Student: The target is a bacterial TPM domain-containing protein, with this sequence: MSGAKQFFNQQQQQEILAAIQKAESLTSGEIRLHLEDHCKGDPFQRGLALFAKLKMHTTAEKNGVLFYLAVVDHKFAIIADEGIHQKVPEGFWDAIKDGMREQFMQAEFLKGLIDGITAAGQQLGAHFPRQSNDKNELSDEISFGNEN

The starting minibinder is: QRRREREEFRAFLREVRERARRFKKEGGGNKEEALEFLIRASAQLRRITDDPEFKSEFWKVLSAYYKIYFFTFDFQ

Backbone model:
Amino acid sequence: MSGAKQFFNQQQQQEILAAIQKAESLTSGEIRLHLEDHCKGDPFQRGLALFAKLKMHTTAEKNGVLFYLAVVDHKFAIIADEGIHQKVPEGFWDAIKDGMREQFMQAEFLKGLIDGITAAGQQLGAHFPRQSNDKNELSDEISFGNEN
Amino acid sequence: QRRREREEFRAFLREVRERARRFKKEGGGNKEEALEFLIRASAQLRRITDDPEFKSEFWKVLSAYYKIYFFTFDFQ
């Protein structure tokens, strides 16, 4: 029984981190991924609690995006703040969600996550370009339900 | 059991809507307080019901007031 920390091998985790870092390099927005085994409650309640815990709501431009995956319960969520949601085209998040669902149904979890993160990053970069004075050291690490 | 659950949920949702309107009317600006309220309200919802339709209705209402957007799916 693999846990969330073993769902992606080390190289796959590095690829996800690189995608997040590339996306965030272009924007003042935040992208985080949270992996855990079981979704406590439901994805709405859990995603909201994690959005708060990871301080995704504290960006000045309300442009935080959280990707959530419960690997044993097989639940997925994207949680987007108001600022980025108001800027993306109509149906943008639904298109990402549907594309990721198709990949996940084919067990292409890595490709699905990287594609979704990259698409979110392009919109964040287009609407909230990174300013030279926006350099904060923010964690891009994959968040796990079990912290080491 | 189900009828009592529905009545309790509707009373709960009315209280949540009223508190959400007050947050919005008062400038809507303290996102931290709004988020803390949502977390507490979602925990209270879990004590009232596990019904997916009631949960979906709850989140639909709250996303309209607190402007946090969710896109979810199950996979297997």
């Amino acid at each position: 029984m693999s846990g969330a920390k073993q769902f992606f091998n080390q190289q796959q985790q590095q690829e996800i981190l690189a995608a997040i870092q590339k996306a965030e390099s272009l924007t003042s927005g935040e992208i985080r991924l949270h992996l855990e085994d079981h979704c406590k409650g439901d994805p709405f309640q859990r995603g909201l609690a994690l959005f708060a815990k990871l301080k995704m709501h504290t960006t000045a431009e309300k442009n935080g995006v959280l990707f959530y995956l419960a690997v044993v319960d097989h639940k997925f969520a994207i949680i987007a703040d108001e600022g980025i949601h108001q800027k993306v085209p109509e149906g943008f998040w639904d298109a990402i969600k549907d594309g990721m669902r198709e990949q996940f149904m084919q067990a292409e979890f890595l490709k699905g996550l990287i594609d979704g993160i990259t698409a979110a990053g392009q919109q964040l970069g287009a609407h909230f370009p990174r300013q030279s004075n926006d350099k904060n050291e923010l964690s891009d690490e994959i968040s796990f339900g079990n912290e080491n | 059991q189900r009828r009592r659950e529905r009545e309790e949920f509707r009373a709960f949702l009315r209280e949540v809507r009223e508190r959400a309107r007050r947050f919005k009317k008062e400038g809507g600006g303290n996102k931290e307080e709004a988020l803390e309220f949502l977390i507490r309200a979602s925990a209270q919802l879990r004590r009232i019901t596990d019904d997916p339709e009631f949960k979906s209705e709850f989140w639909k209402v709250l996303s309209a007031y607190y402007k946090i957007y969710f896109f979810t799916f199950d996979f297997q």

Tutor: All the structures and binding effects we discuss are computed predictions, and none is a measurement.

Student: What does the binder mutation L35M do to predicted binding?

Tutor: It stays about the same, so the baseline, our best design so far, keeps Leu35. From the binder's second helix, either side chain rests against the target's Leu48, Ala52 and His57. Methionine is similarly sized and hydrophobic, which probably makes it an even exchange.

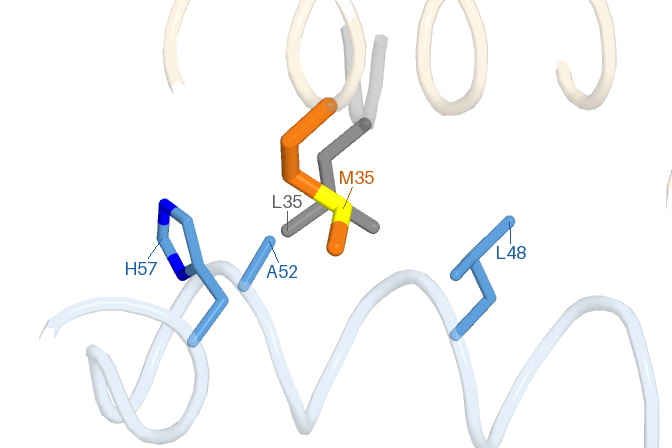
L35M beside the target's Leu48, Ala52 and His57, with the old side chain gray, the new one orange and target residues blue. These views use one predicted model apiece and draw its polar contacts as dashes; some don't hold up in repeat predictions, and the text doesn't count them.

Student: True or false: Y65N changes predicted binding very little.

Tutor: False; it improves, and Asn65 enters the baseline. Neither tyrosine nor asparagine at this position in the binder's third helix touches the target consistently, so the contacts do not explain the gain.

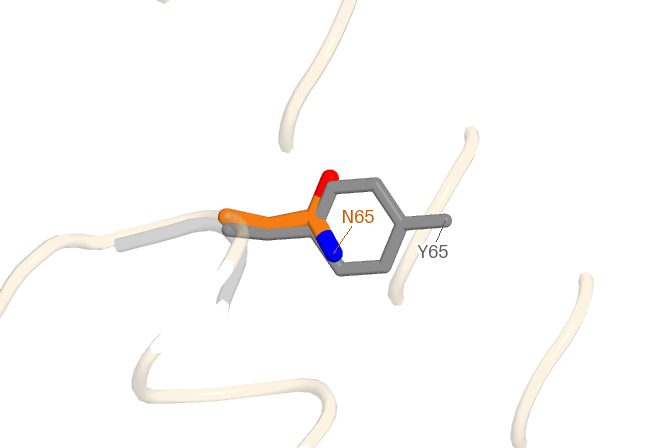
Y65N, with no target residue near enough to be drawn.

Student: How should T72V rank against the baseline?

Tutor: Above it in predicted binding, so we keep Val72. On the binder's strand, both threonine and valine sit against the target's Pro43, Phe44 and Ala77. Valine retains the branched shape but replaces a hydroxyl with a methyl, which likely suits these nonpolar neighbors better.

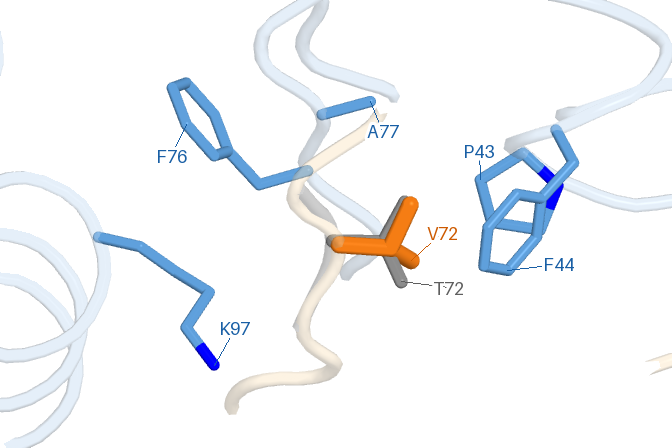
T72V with the target's Pro43, Phe44 and Ala77.

Student: What consequence does F70V have?

Tutor: Predicted binding becomes much weaker, and Phe70 stays. Its ring extends from the binder's strand to the target's Phe44, Leu48 and Ile79. Valine misses Leu48 here, and the binder's Trp59 loses touch with the target's Gln45 and Leu48. The smaller side chain may leave this hydrophobic patch underfilled.

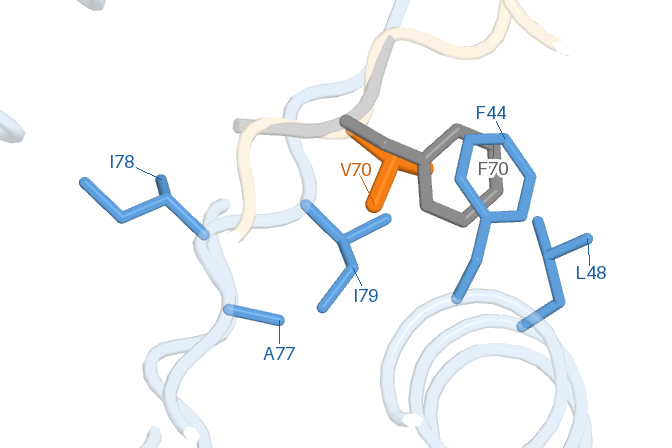
F70V among the target's Phe44, Leu48 and Ile79.

Student: Is it true that K67G makes little difference?

Tutor: No, binding is predicted to improve, and Gly67 is carried forward. In the loop before the binder's strand, lysine lies against the target's Glu82 and shares a backbone hydrogen bond with it. Glycine keeps only the hydrogen bond. Its flexibility might ease the turn into the strand, though the contacts alone do not account for the improvement.

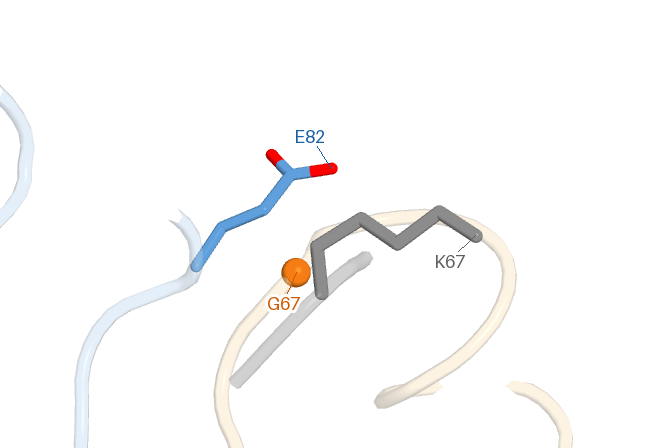
K67G next to the target's Glu82.

Student: Where does Y69D rank?

Tutor: Far below the baseline in the predictions, so we retain Tyr69. This strand residue bonds through its backbone to the target's Ala80 and leans on Glu82 and His85. Aspartate preserves the backbone bond and hydrogen-bonds to His85, but no longer packs against Glu82. Losing the ring and placing a negative charge near that glutamate could both be costly.

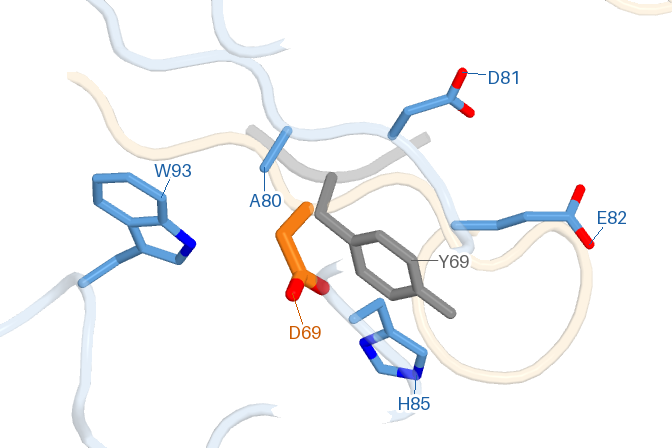
Y69D near the target's Ala80, Glu82 and His85.

Student: What does F70V do now that the baseline has Gly67?

Tutor: Modelled binding is much weaker, and the mutation is dropped. This time valine touches the target's Phe44, Leu48 and Ile79, just as phenylalanine does, so losing Leu48 cannot be the whole explanation. More likely, touching the patch is not the same as filling it.

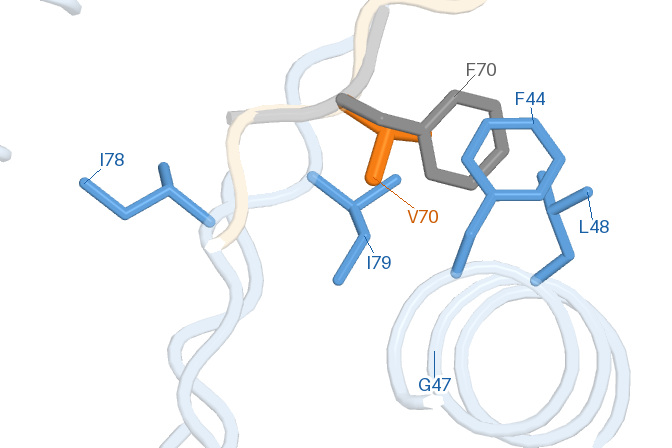
F70V facing the target's Phe44, Leu48 and Ile79.

Student: True or false: K31R and D74L together leave binding nearly unchanged.

Tutor: False; predicted binding improves, and both join the baseline. In the binder's second helix, Arg31 keeps lysine's salt bridge to the target's Asp81 and its contact with His57. It adds a hydrogen bond to the His57 backbone and packs against the target's Lys62, despite their like charges.

On the binder's strand, Leu74 gives up aspartate's salt bridge to the target's Lys75, but still lies against that residue and keeps a backbone hydrogen bond to Arg101. Since the mutations arrive together, neither can be given the credit.

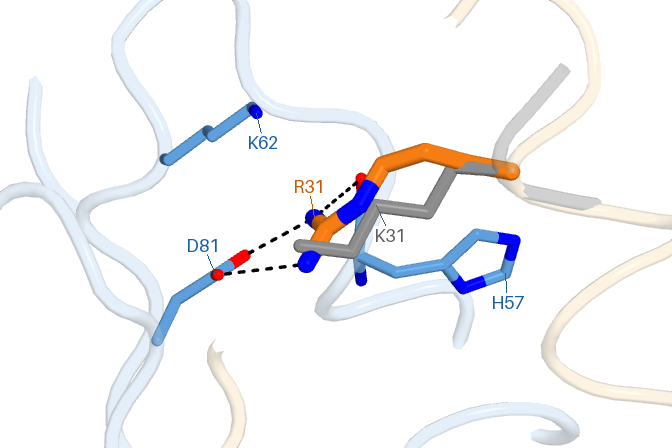
K31R with the target's His57, Lys62 and Asp81.

Student: How does F71Q compare with that baseline?

Tutor: Its predicted binding ranks far lower, so Phe71 remains. From the binder's strand, the ring contacts the target's His85, Trp93, Asp94 and Lys97. Glutamine keeps the backbone bond to Ile78, touches Lys97 and hydrogen-bonds to Asp94, but loses His85 and Trp93. A polar bond seems a poor substitute for broad aromatic packing.

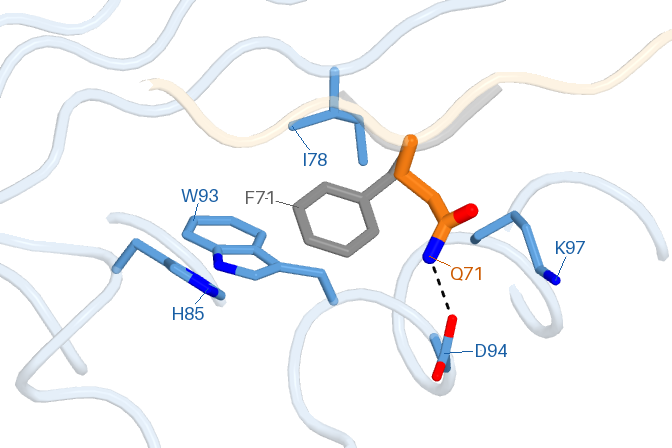
F71Q amid the target's Ile78, His85, Trp93, Asp94 and Lys97.

Student: What happens to binding with F73I?

Tutor: It is predicted to weaken greatly, and we keep Phe73. Both strand residues pair with the backbone of the target's Phe76 and touch Phe76, Lys97 and Arg101. Only phenylalanine also reaches Met100 and Phe104, suggesting that this pocket needs length as well as hydrophobicity.

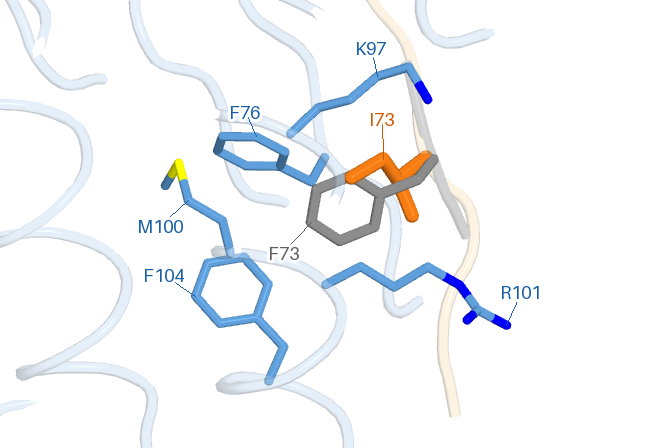
F73I with the target's Phe76, Lys97, Met100, Arg101 and Phe104.

Student: True or false: with Arg31 and Leu74 in place, F70V has little effect.

Tutor: False; computed binding deteriorates sharply, and the baseline stands. Valine holds the target's Phe44 and Ile79 but not Leu48, while the binder's Phe71 slips off the target's His85 and Lys97. Shrinking one side chain may unsettle its neighbors too.

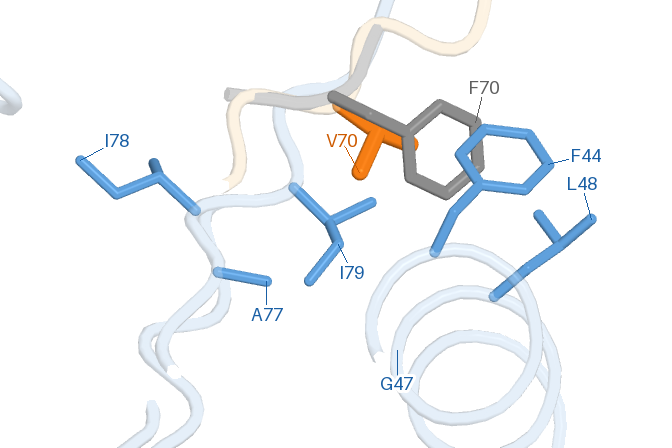
F70V alongside the target's Phe44, Leu48 and Ile79.

Student: How should the combination of W59R and F70V rank?

Tutor: Far below the baseline in predicted binding, so neither is kept. In the binder's third helix, Trp59 covers the target's Phe44, Gln45 and Leu48, whereas arginine touches only Phe44. Val70 retains phenylalanine's partners here. Because F70V alone already brings a large predicted loss, we cannot tell what the arginine contributes.

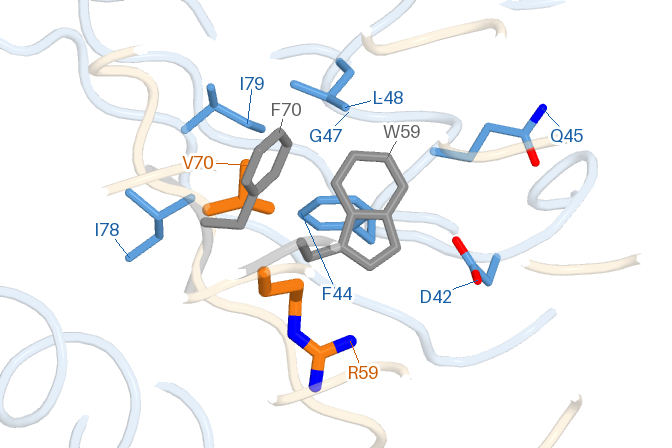
W59R and F70V near the target's Phe44, Gln45, Leu48 and Ile79.

Student: What effect does Y69D have on the current baseline?

Tutor: Predicted binding becomes much weaker, and Tyr69 stays. Tyrosine engages the target's Ala80, Glu82 and His85, but the aspartate design has no reliably predicted placement, so I cannot describe its contacts.

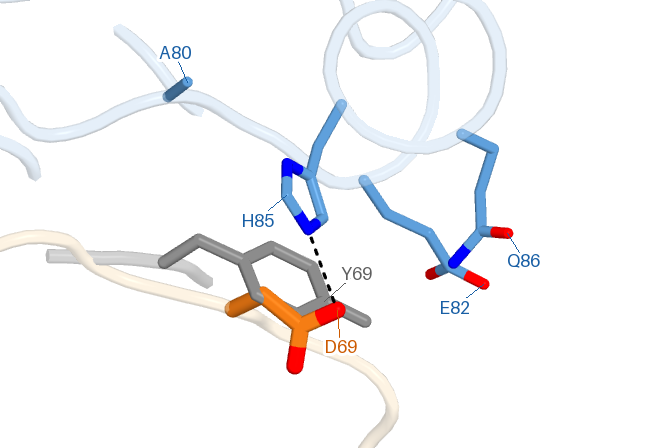
Y69D with the target's Ala80, Glu82 and His85.

Student: True or false: E32D hardly changes binding.

Tutor: False; the prediction improves, and Asp32 becomes part of the baseline. Both acids hydrogen-bond from the binder's second helix to the target's His57. The shorter one might hold that bond with less freedom of movement, but no new contact explains the gain.

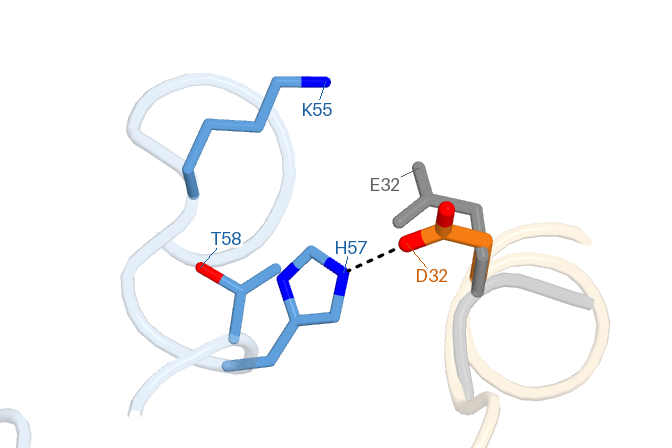
E32D near the target's Lys55, His57 and Thr58.

Student: Where would you place W59S?

Tutor: Far below the baseline for predicted binding, so Trp59 is retained. Serine touches the target's Phe44 but loses tryptophan's contacts with Gln45 and Leu48. With this mutation made alone, we can infer that the large ring system matters for covering this face of the target's helix.

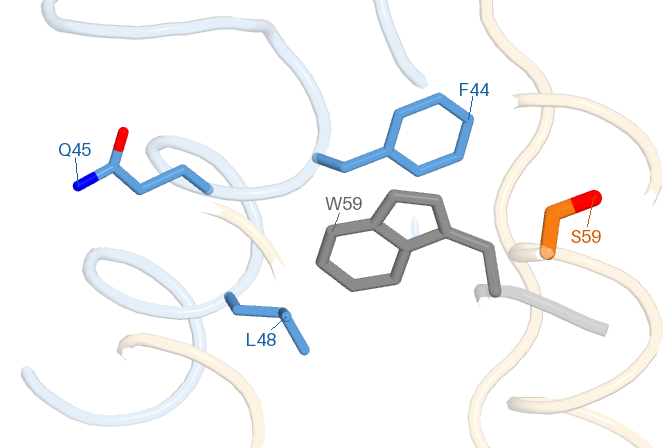
W59S opposite the target's Phe44, Gln45 and Leu48.

Student: What consequence does Q76N have?

Tutor: Binding is predicted to become weaker, so we keep Gln76. At the binder's C-terminus, glutamine only grazes the target's His74 and Met105. Asparagine settles against Met105, and the binder's Phe75 gains a hydrogen bond to the target's His74. These added contacts leave the decline unexplained.

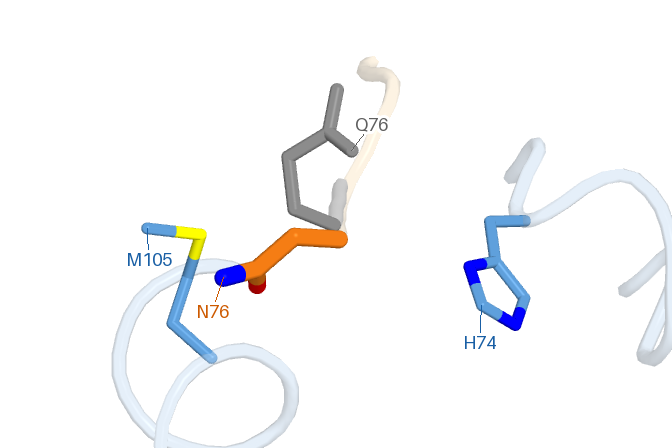
Q76N beside the target's His74 and Met105.

Student: True or false: F70V matters little in the baseline containing Asp32.

Tutor: False; predicted binding falls steeply, and Phe70 stays. Valine keeps the target's Phe44 and Ile79 but loses Leu48, and the binder's Val72 parts from the target's Ala77. The contact changes vary between backgrounds, so the missing bulk of the ring is the likeliest common cause.

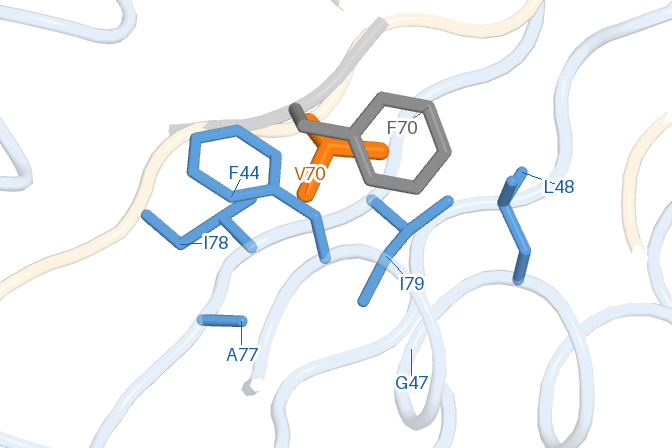
F70V with the target's Phe44, Leu48, Ala77 and Ile79.

Student: And how does F71Q rank against this baseline?

Tutor: Far below it in the predictions, so it is set aside. Phenylalanine contacts the target's His85, Trp93 and Asp94 here. Glutamine keeps the Ile78 backbone bond, touches Trp93 and Lys97 and hydrogen-bonds to Asp94, yet misses His85. Even reaching Trp93, it apparently cannot replace the flat, nonpolar ring.

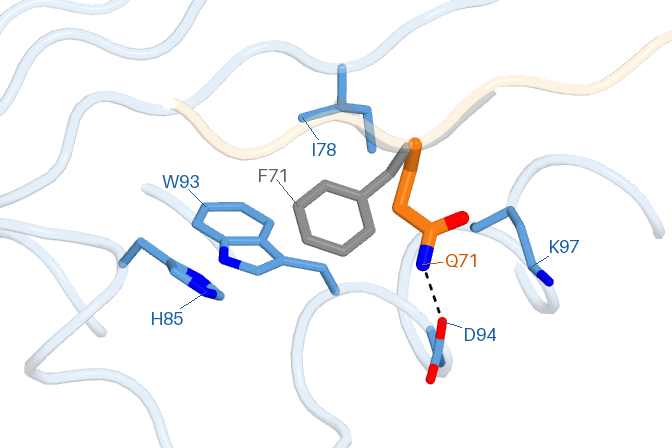
F71Q near the target's His85, Trp93, Asp94 and Lys97.

Student: What does I39L do to binding?

Tutor: Predicted binding is essentially unchanged, and the baseline keeps Ile39. Both isomers pack from the binder's second helix against the target's Leu48 and Ala49, so the position of the branch seems to matter little.

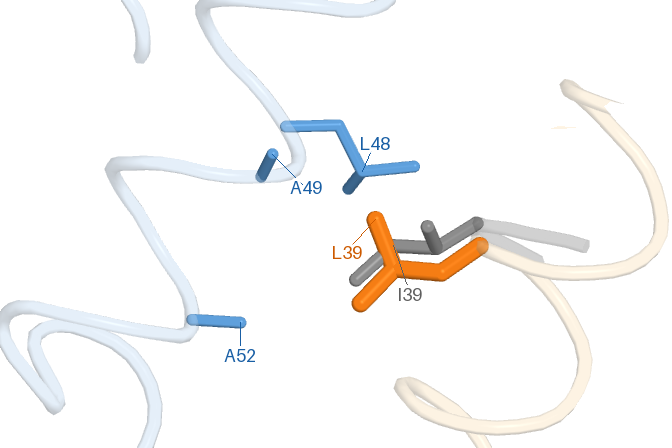
I39L against the target's Leu48, Ala49 and Ala52.

Student: Which design comes out best overall?

Tutor: The one carrying K31R, E32D, Y65N, K67G, T72V and D74L. It is predicted to bind far better than the starting design, with a confidently modelled interface. Its sequence is: QRRREREEFRAFLREVRERARRFKKEGGGNRDEALEFLIRASAQLRRITDDPEFKSEFWKVLSANYGIYFFVFLFQ

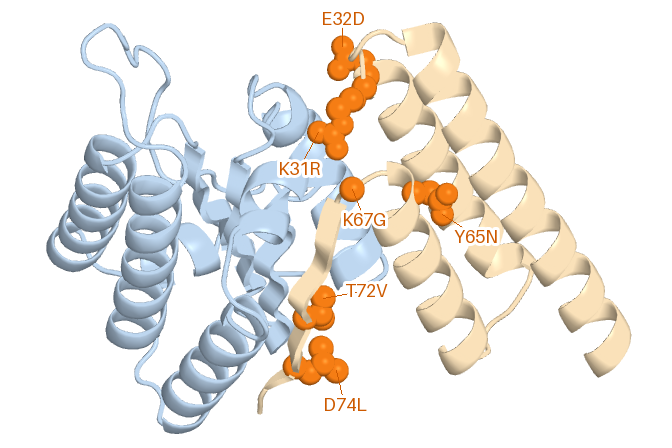
The final complex, with the target pale blue, the binder pale orange and the side chains changed from the start as orange spheres.

Student: What does this target want from a binder?

Tutor: The predictions favor a strand paired with the target's own, with the backbones of binder residues 67, 69, 71, 73 and 75 bonding to the target's Glu82, Ala80, Ile78, Phe76 and His74, respectively.

They favor large aromatic side chains along it: the binder's Tyr69 by the target's His85, Phe70 against Phe44, Leu48 and Ile79, Phe71 by His85 and Trp93, and Phe73 reaching Met100 and Phe104. The binder's Phe75 also packs broadly, reaching the target's Phe104 and Phe109, though no design varies it. At binder position 72, nonpolar valine is preferred to threonine.

On the binder's helices, the predictions favor Trp59 over the target's Phe44 and Leu48, medium-sized hydrophobic residues at 35 and 39, and Asp32 by the target's His57. Arg31 and Leu74 are supported only as a pair, while the preferences for Asn65, Gly67 and Gln76 have no clear explanation in the contacts.

Above all, the predictions argue against exchanging the binder's aromatics at 59, 69, 70, 71 and 73 for smaller or polar residues, even when the replacement stays hydrophobic or offers a new hydrogen bond.